Editing a nanobody against ribosome-binding factor A

A glutamate stands out on the helical side of this site, a negative charge among arginines and uncharged side chains, with strands and loops making up the rest of the surface. The target is ribosome-binding factor A from Planctomycetaceae, possibly a single domain of it, and the binder is a nanobody of 114 residues. Every structure and binding effect here is computed, not measured.

Target sequence: MSKKPVRRGRSVSKFGDVPRRPDRKTLQLCEQVRHTLEYVLTGELDDDQLRMLYVAKVEPAPDADRLMVTVVPLTKDLRPDPVEVTTRLHANAPRLRAAVAASISRRKVPDLMYRFVETDPAAAEGSSSRGAEAVEEE

Starting nanobody: QVQLQESGGGLVQAGGSLRLSCAASGSNVNSKATGWYRQAPGKQREFVAISRKKLVGYAGSVKGRFTISRDNAKNTVYLQMNSLEPEDTAVYYCNVSRRWQHYWGQGTQVTVSA

This is the structural model for those sequences.
């Protein structure tokens, strides 16, 4: 029998490294950051590459002091240039961090890392989810 | 739930114009990516146009001929199609993209005769 590495906790996780989930305050921070970044990217920033993006998620990397921001194209048929996206995110990083700082009540502003992903799993599920998805506005 | 209803399709001669409408409920057409796809018989559904806030985007084959617009008060998206060609013949679908989920209307037929 394989008493797999009993090391639970953080590493394994075949089924359930659920204990590695961030606490509630960290999840709330991530959602606030996601909302703020979405707002800035789609409006005030007025950048023709960055406004093609959607902030798919914000997650601790590894904790609330440093967050990973995953951005994806709004649809698979918009093709922002990955090099331009990365360059423009770097160029705007101080503005994005400042916007986050203004929107959160945490005294320490997290560092933000950015990752552009050209396709996201959700795009593969289009055919029959109609009607099953009654959701709120973001 | 998101519901999308297209209208405005029909038969038109080449060079003509049509305006499609998509009335949405359960999704805000300004803040969510909302647009148009089309599917000709025997082909895969293909992108036509998209809007969200200041973003507008078009497929290369329709750029300059088609214009997407919206009326936020009516929560409605439009596709103005000018200089129609027989190759534009298809069922046109309204689409909303939310968190990488796609919602579709029932489609409206556009037929362009030579």
């Amino acid at each position: 029998m394989s008493k797999k590495p009993v090391r639970r906790g953080r590493s394994v996780s075949k089924f359930g490294d659920v204990p590695r989930r961030p606490d509630r305050k960290t999840l709330q921070l991530c959602e606030q950051v996601r909302h703020t970044l979405e707002y800035v990217l789609t409006g005030e920033l007025d950048d023709d590459q960055l406004r093609m993006l959607y902030v798919a998620k914000v997650e601790p990397a590894p904790d609330a002091d440093r967050l990973m921001v995953t951005v994806v194209p709004l649809t698979k048929d918009l093709r922002p240039d990955p090099v331009e996206v990365t360059t423009r995110l770097h160029a705007n990083a101080p503005r994005l961090r400042a916007a986050v700082a203004a929107s959160i009540s945490r005294r320490k502003v997290p560092d933000l890392m950015y990752r552009f992903v050209e396709t996201d799993p959700a795009a593969a599920e289009g055919s029959s989810s109609r009607g099953a998805e009654a959701v709120e506005e973001e | 739930q998101v519901q999308l209803q297209e209208s405005g399709g029909g038969l038109v001669q080449a060079g003509g114009s049509l305006r499609l409408s998509c009335a949405a409920s359960g999704s805000n057409v300004n803040s969510k990516a909302t647009g148009w796809y089309r599917q000709a018989p025997g082909k895969q559904r293909e992108f036509v146009a998209i809007s969200r806030k200041k973003l507008v985007g078009y497929a290369g084959s329709v750029k300059g001929r088609f214009t997407i617009s919206r009326d936020n008060a009516k929560n409605t998206v439009y596709l103005q199609m000018n200089s129609l060609e027989p190759e534009d013949t298809a069922v046109y679908y309204c689409n909303v993209s939310r968190r990488w989920q796609h919602y579709w209307g029932q489609g409206t037929q556009v037929t362009v005769s030579a």

Numbering runs sequentially along each chain rather than by an antibody scheme. In the starting model, the binder's second binding loop, CDR2, meets target Glu38, Thr42 and Arg51, its CDR3 lies against target Tyr54 and Pro73, and its framework reaches target Asp77. Each candidate is made by editing the best binder so far, called the reference, and is compared with it.

1. Would changing arginine 52 to lysine, lysine 54 to tryptophan, tryptophan 100 to valine and tyrosine 103 to asparagine leave the nanobody binding any differently from the reference? Result: Yes, it is predicted to bind far more weakly. In the reference, binder Arg52 in CDR2 forms a salt bridge with target Glu38, and binder Trp100 in CDR3 rests against target Pro73, Thr119 and Ala123. Smaller side chains may lose these contacts, but the candidate cannot be placed reliably and no single edit can be blamed.

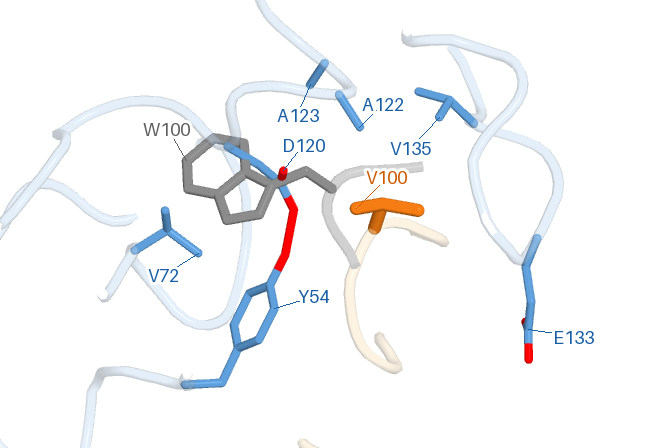
Tryptophan 100 to valine is shown with target Tyr54, Val72 and Ala123, the old side chain in gray, the new in orange and target residues in blue. Here and below, any dashes link polar atoms that lie close in one sampled model; the text goes by what most predictions agree on, which may be fewer bonds.

2. Does changing asparagine 28 to threonine, lysine 32 to tyrosine, tryptophan 100 to arginine and glutamine 101 to glutamate disrupt association with the target? Result: Yes, modelled association is severely disrupted. Of these CDR1 and CDR3 residues, only Trp100 has steady target contacts in the reference. Trading its broad ring for a charged chain may be costly, though the edits come together and the new arrangement is uncertain.

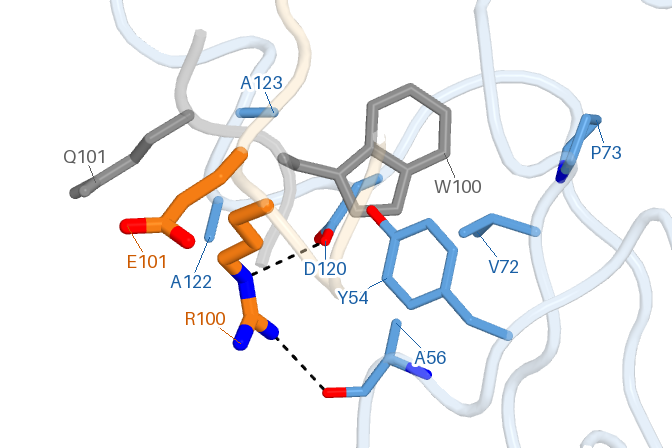
Tryptophan 100 to arginine and glutamine 101 to glutamate appear with target Tyr54, Pro73 and Ala123.

3. Statement: changing asparagine 28 to tyrosine, lysine 54 to glutamate, leucine 55 to glutamine and histidine 102 to serine would impair recognition. True? Result: True, predicted recognition is greatly impaired. In the reference CDR2, Lys54 lies against target Arg51, and Leu55 against target Arg51 and Met52. Polar glutamine might suit that packing less well, but without a dependable model the edits cannot be separated.

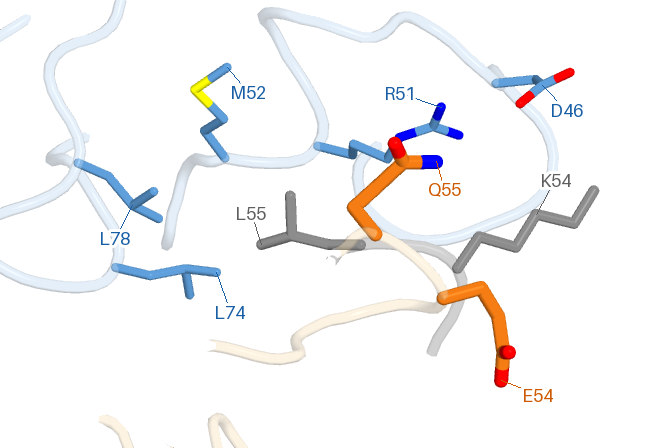
Leucine 55 to glutamine and lysine 54 to glutamate are overlaid on the reference pose near target Arg51 and Met52.

4. Does the lysine 53 to arginine candidate hold the target more tightly? Result: Seemingly not; its computed grip stays similar. This CDR2 position keeps its hydrogen bond to target Thr42 and now also meets target Tyr39, bonding to its backbone. The binder shifts, and its Trp100 leaves target Pro73 while gaining a hydrogen bond to the backbone of target Leu74. Gains and losses may cancel, and the edit is not kept.

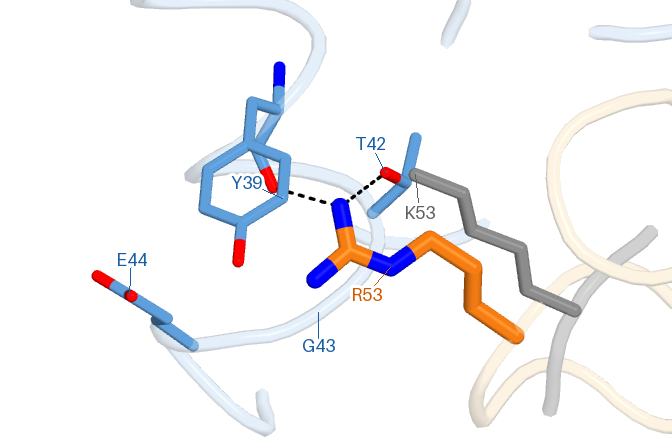
Lysine 53 to arginine is shown with target Tyr39, Thr42 and Gly43.

5. Is binding diminished in the asparagine 28 to serine candidate? Result: Yes, predicted binding is sharply diminished. Binder Asn28, in CDR1, has no lasting contact with the target, and the candidate has no reliable placement. The contacts do not explain this loss.

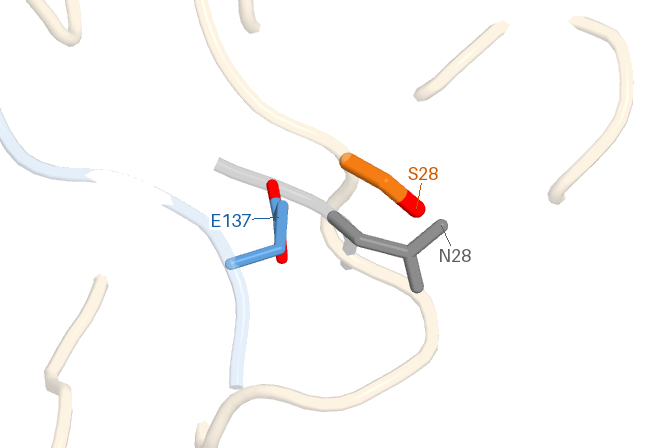
Asparagine 28 to serine is overlaid on the reference pose with target Glu137.

6. Which word fits binding after changing asparagine 28 to serine, lysine 32 to leucine, lysine 53 to arginine and tryptophan 100 to tyrosine: stronger or weaker? Result: Weaker, by prediction. The serine edit is harmful alone and may contribute here, whereas the arginine edit alone is neutral. Tyrosine also offers target Pro73 and Thr119 a smaller ring, but the candidate's contacts are unresolved.

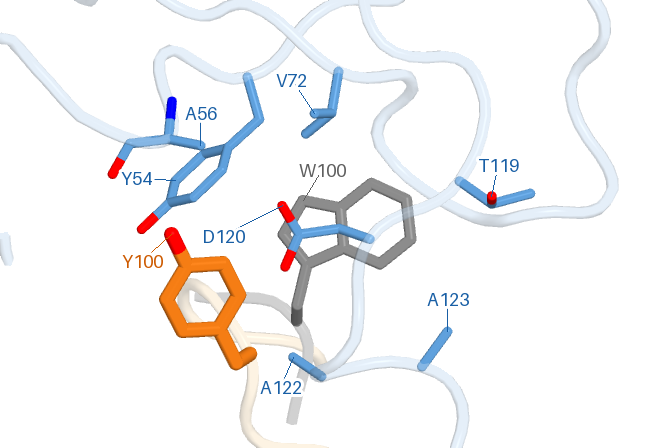
Tryptophan 100 to tyrosine is overlaid on the reference pose near target Val72, Thr119 and Ala123.

7. Would changing leucine 55 to alanine, arginine 99 to aspartate, tryptophan 100 to tyrosine and histidine 102 to lysine make the nanobody bind any differently? Result: Yes, it is expected to bind more weakly. In the reference CDR3, Arg99 leans on target Tyr54 and sits near the similarly charged target Arg34. Aspartate could ease that repulsion while sacrificing the packing, but no trustworthy structure shows which edit matters. The starting design remains the reference.

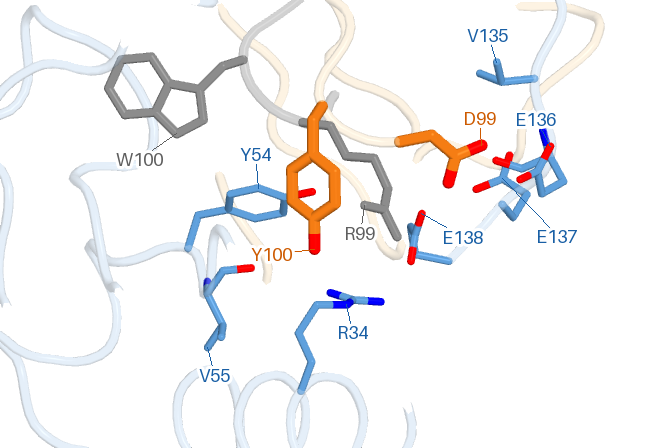
Tryptophan 100 to tyrosine and arginine 99 to aspartate are overlaid on the reference pose near target Arg34 and Tyr54.

8. Does changing serine 97 to aspartate disrupt association? Result: Yes, predicted association is disrupted. Binder Ser97, in CDR3, only grazes target Leu74. A charge beside that hydrophobic side chain may be hard to accommodate, although the candidate's position on the target is uncertain.

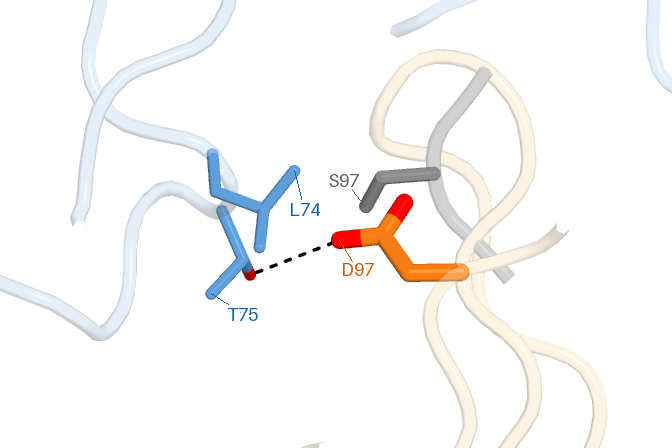
Serine 97 to aspartate is shown with target Leu74 and Thr75.

9. Statement: changing lysine 53 to leucine, lysine 54 to leucine, leucine 55 to alanine and glycine 57 to isoleucine would impair recognition. True? Result: Not true; predicted recognition improves greatly. The binder shifts, and CDR2 is reseated. Binder Leu53 gives up lysine's hydrogen bond to target Thr42 but nestles against target Glu38, Tyr39 and Thr42, while binder position 54 moves from target Arg51 to Tyr39, Thr42 and Gly43. Binder Ala55 forms a backbone-to-backbone hydrogen bond with target Thr42, and binder Ile57 covers target Arg51, Met52 and Leu78, where glycine had no steady contact. Broader nonpolar packing and a close backbone approach probably explain the gain, with the credit shared. All four edits enter the new reference.

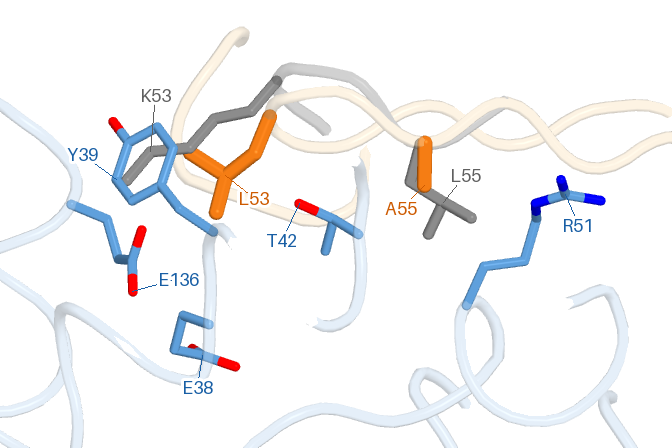
Lysine 53 to leucine and leucine 55 to alanine appear with target Glu38, Tyr39, Thr42 and Arg51, the old binder overlaid on the new pose.

10. Does the alanine 33 to tyrosine candidate hold on more tightly? Result: Seemingly not; its modelled grip loosens drastically. In the reference, the small methyl group of CDR1 Ala33 sits against target Leu74. There may be no room for a ring, which would fit the lack of a convincing bound arrangement.

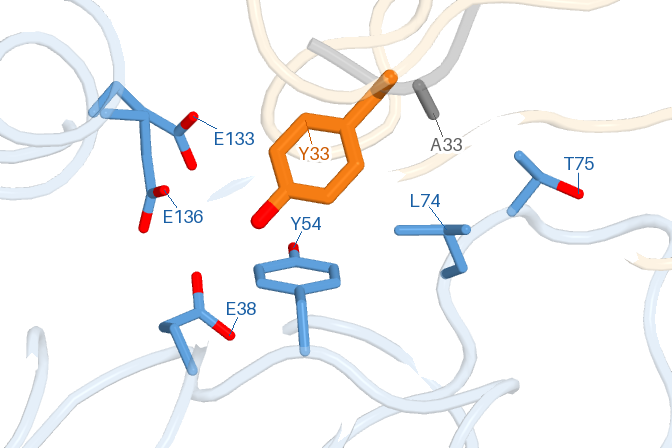
Alanine 33 to tyrosine is overlaid on the reference pose near target Glu38, Tyr54 and Leu74.

11. Is binding diminished in the arginine 52 to methionine candidate? Result: Yes, computed binding is greatly diminished. Binder Arg52 pairs with target Glu38 and lies against target Leu74. Methionine could supply packing but cannot donate a hydrogen bond to the glutamate. That is a plausible cause, though the new contacts cannot be established.

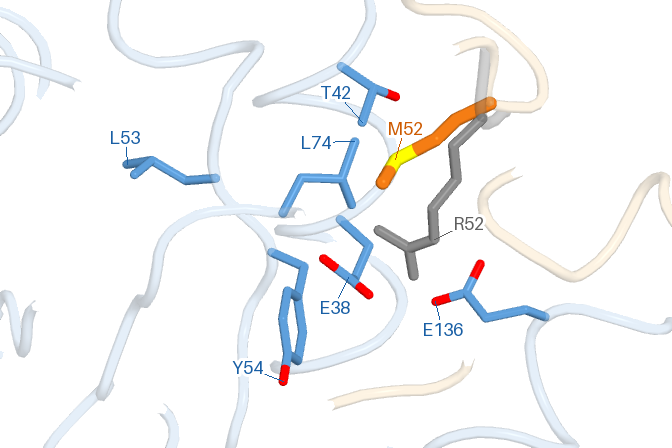
Arginine 52 to methionine is overlaid on the reference pose near target Glu38, Thr42 and Leu74.

12. Is binding stronger or weaker after changing arginine 52 to glutamate, leucine 53 to aspartate, arginine 98 to lysine and arginine 99 to lysine? Result: Much weaker, by prediction. Both CDR2 edits put negative charge at positions that contact target Glu38, so repulsion is likely, while the two CDR3 arginines only brush the target. No settled pose emerges, and the individual effects remain unknown.

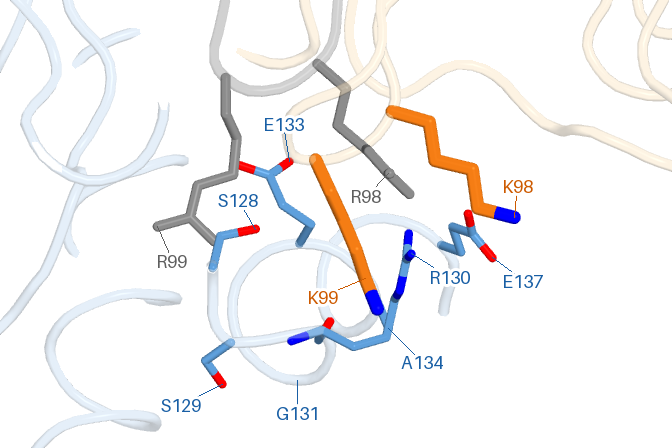
Arginine 98 to lysine and arginine 99 to lysine are overlaid on the reference pose near target Arg130 and Glu133.

13. Would changing alanine 55 to histidine leave the nanobody binding any differently? Result: Yes, it is predicted to bind far more weakly. Binder Ala55 fits against target Thr42 and Arg51, its backbone bonded to that of the threonine. The candidate cannot be positioned with confidence, but a bulky ring may prevent this close approach in the reseated CDR2.

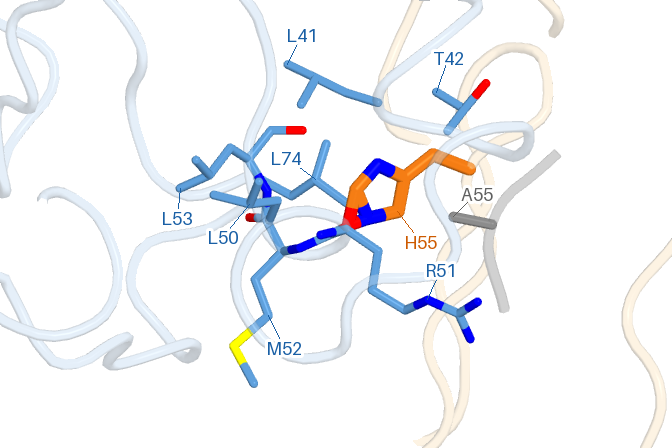
Alanine 55 to histidine is shown with target Thr42, Arg51 and Met52.

14. Does changing isoleucine 50 to alanine disrupt association? Result: Yes, modelled association is disrupted. Binder Ile50, in CDR2, lightly touches target Leu74 and Thr75, and alanine keeps no steady contact. Such light contact is only a partial explanation; the larger side chain may also support neighbouring binder residues.

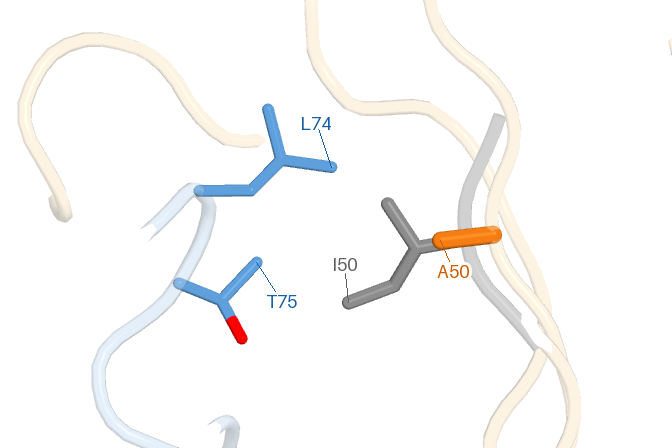
Isoleucine 50 to alanine is shown with target Leu74 and Thr75.

15. Statement: changing histidine 102 to glutamate would impair recognition. True? Result: Not true; predicted recognition improves. In CDR3, His102 merely skims the target loop from Thr75 to Asp77. Glutamate lies against target Lys76 and forms a salt bridge with it, while binder Ile50 settles onto target Thr75. These gains apparently outweigh repulsion from nearby target Asp77, and the edit joins the reference.

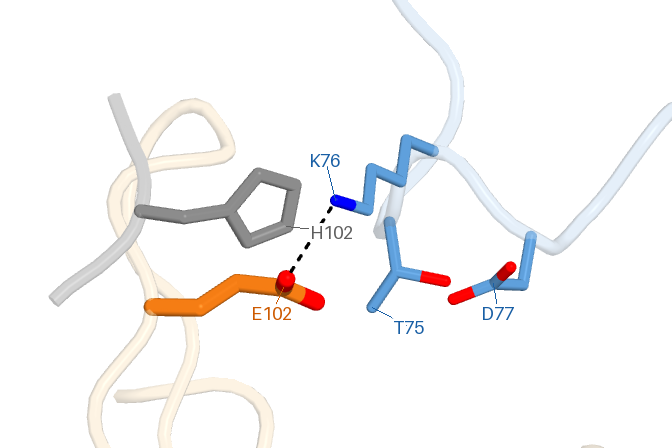
Histidine 102 to glutamate is shown with target Thr75, Lys76 and Asp77.

16. Does the nanobody hold on more tightly after changing leucine 54 to glycine, serine 97 to asparagine, tryptophan 100 to tyrosine and glutamate 102 to lysine? Result: Seemingly not; its predicted grip loosens greatly. Glycine removes the side chain covering target Tyr39 and Gly43, tyrosine shrinks the ring against target Thr119 and Pro121, and lysine reverses the charge facing target Lys76. Any of the four edits could contribute, and no clear structure distinguishes them. None is kept.

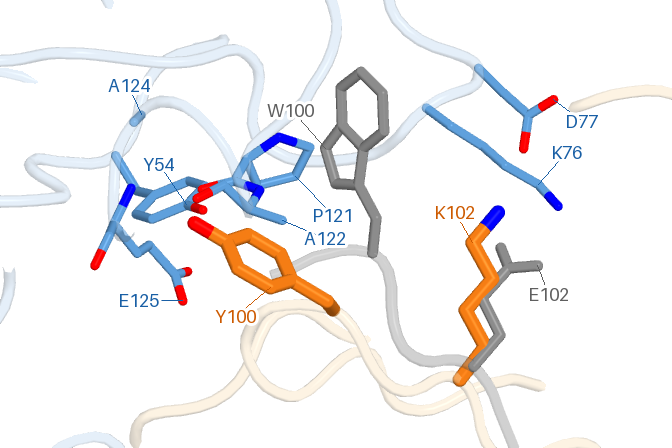
Tryptophan 100 to tyrosine and glutamate 102 to lysine are overlaid on the reference pose near target Lys76, Asp77 and Pro121.

17. Is binding diminished in the arginine 52 to tyrosine candidate? Result: No; predicted binding is enhanced. Binder Tyr52 replaces the salt bridge to target Glu38 with a hydrogen bond, and its ring meets target Thr42 and Tyr54 as well as Leu74. Binder Arg99 gains a hydrogen bond to the backbone of target Ala56, though binder Ile50 loses its packing against target Thr75. Tyrosine probably helps by satisfying the glutamate, adding packing and removing a positive charge near target Arg34. The edit is kept.

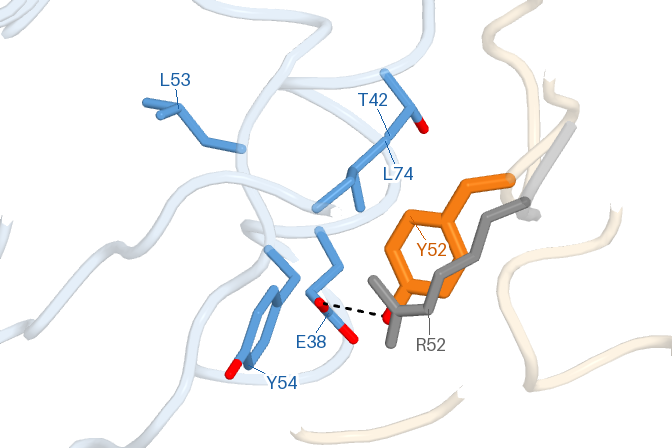
Arginine 52 to tyrosine is shown with target Glu38, Thr42, Tyr54 and Leu74.

Candidate 17 is the best design overall, with a confidently modelled interface and predicted binding far better than the start. It carries forward Tyr52, Leu53, Leu54, Ala55, Ile57 and Glu102.

Final nanobody: QVQLQESGGGLVQAGGSLRLSCAASGSNVNSKATGWYRQAPGKQREFVAISYLLAVIYAGSVKGRFTISRDNAKNTVYLQMNSLEPEDTAVYYCNVSRRWQEYWGQGTQVTVSA

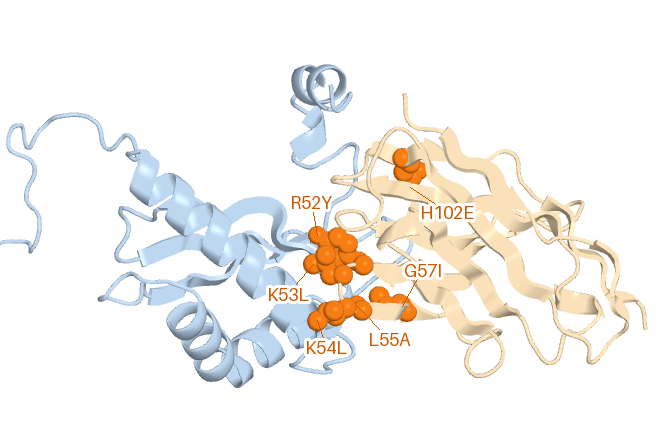
The whole final complex shows the target in pale blue and the binder in pale orange, with side chains that differ from the start as orange spheres.

The predictions favor a largely nonpolar CDR2 against the target's helices. At binder position 52 they prefer a flat side chain that both packs and donates a hydrogen bond to target Glu38, with tyrosine ahead of arginine and methionine faring poorly. As a group, they favor leucines at binder positions 53 and 54 over target Tyr39 and Thr42, a small alanine at 55, and isoleucine at 57 against target Arg51, Met52 and Leu78.

Along the target's loops, they favor an acidic side chain at binder position 102 for target Lys76. In the binder framework, Tyr37 hydrogen bonds to target Asp77 and Phe47 rests on target Leu78, although neither is tested by an edit. Binder Trp100 spreads across target Val72, Thr75, Lys76, Thr119 and Pro121 and seems worth retaining, but it is only ever replaced alongside other edits.

On the binder, the predictions argue against bulky rings at positions 33 and 55, trimming Ile50, aspartate at 97 and probably negative charge facing target Glu38. They also favor keeping binder Asn28, for reasons the contacts do not reveal.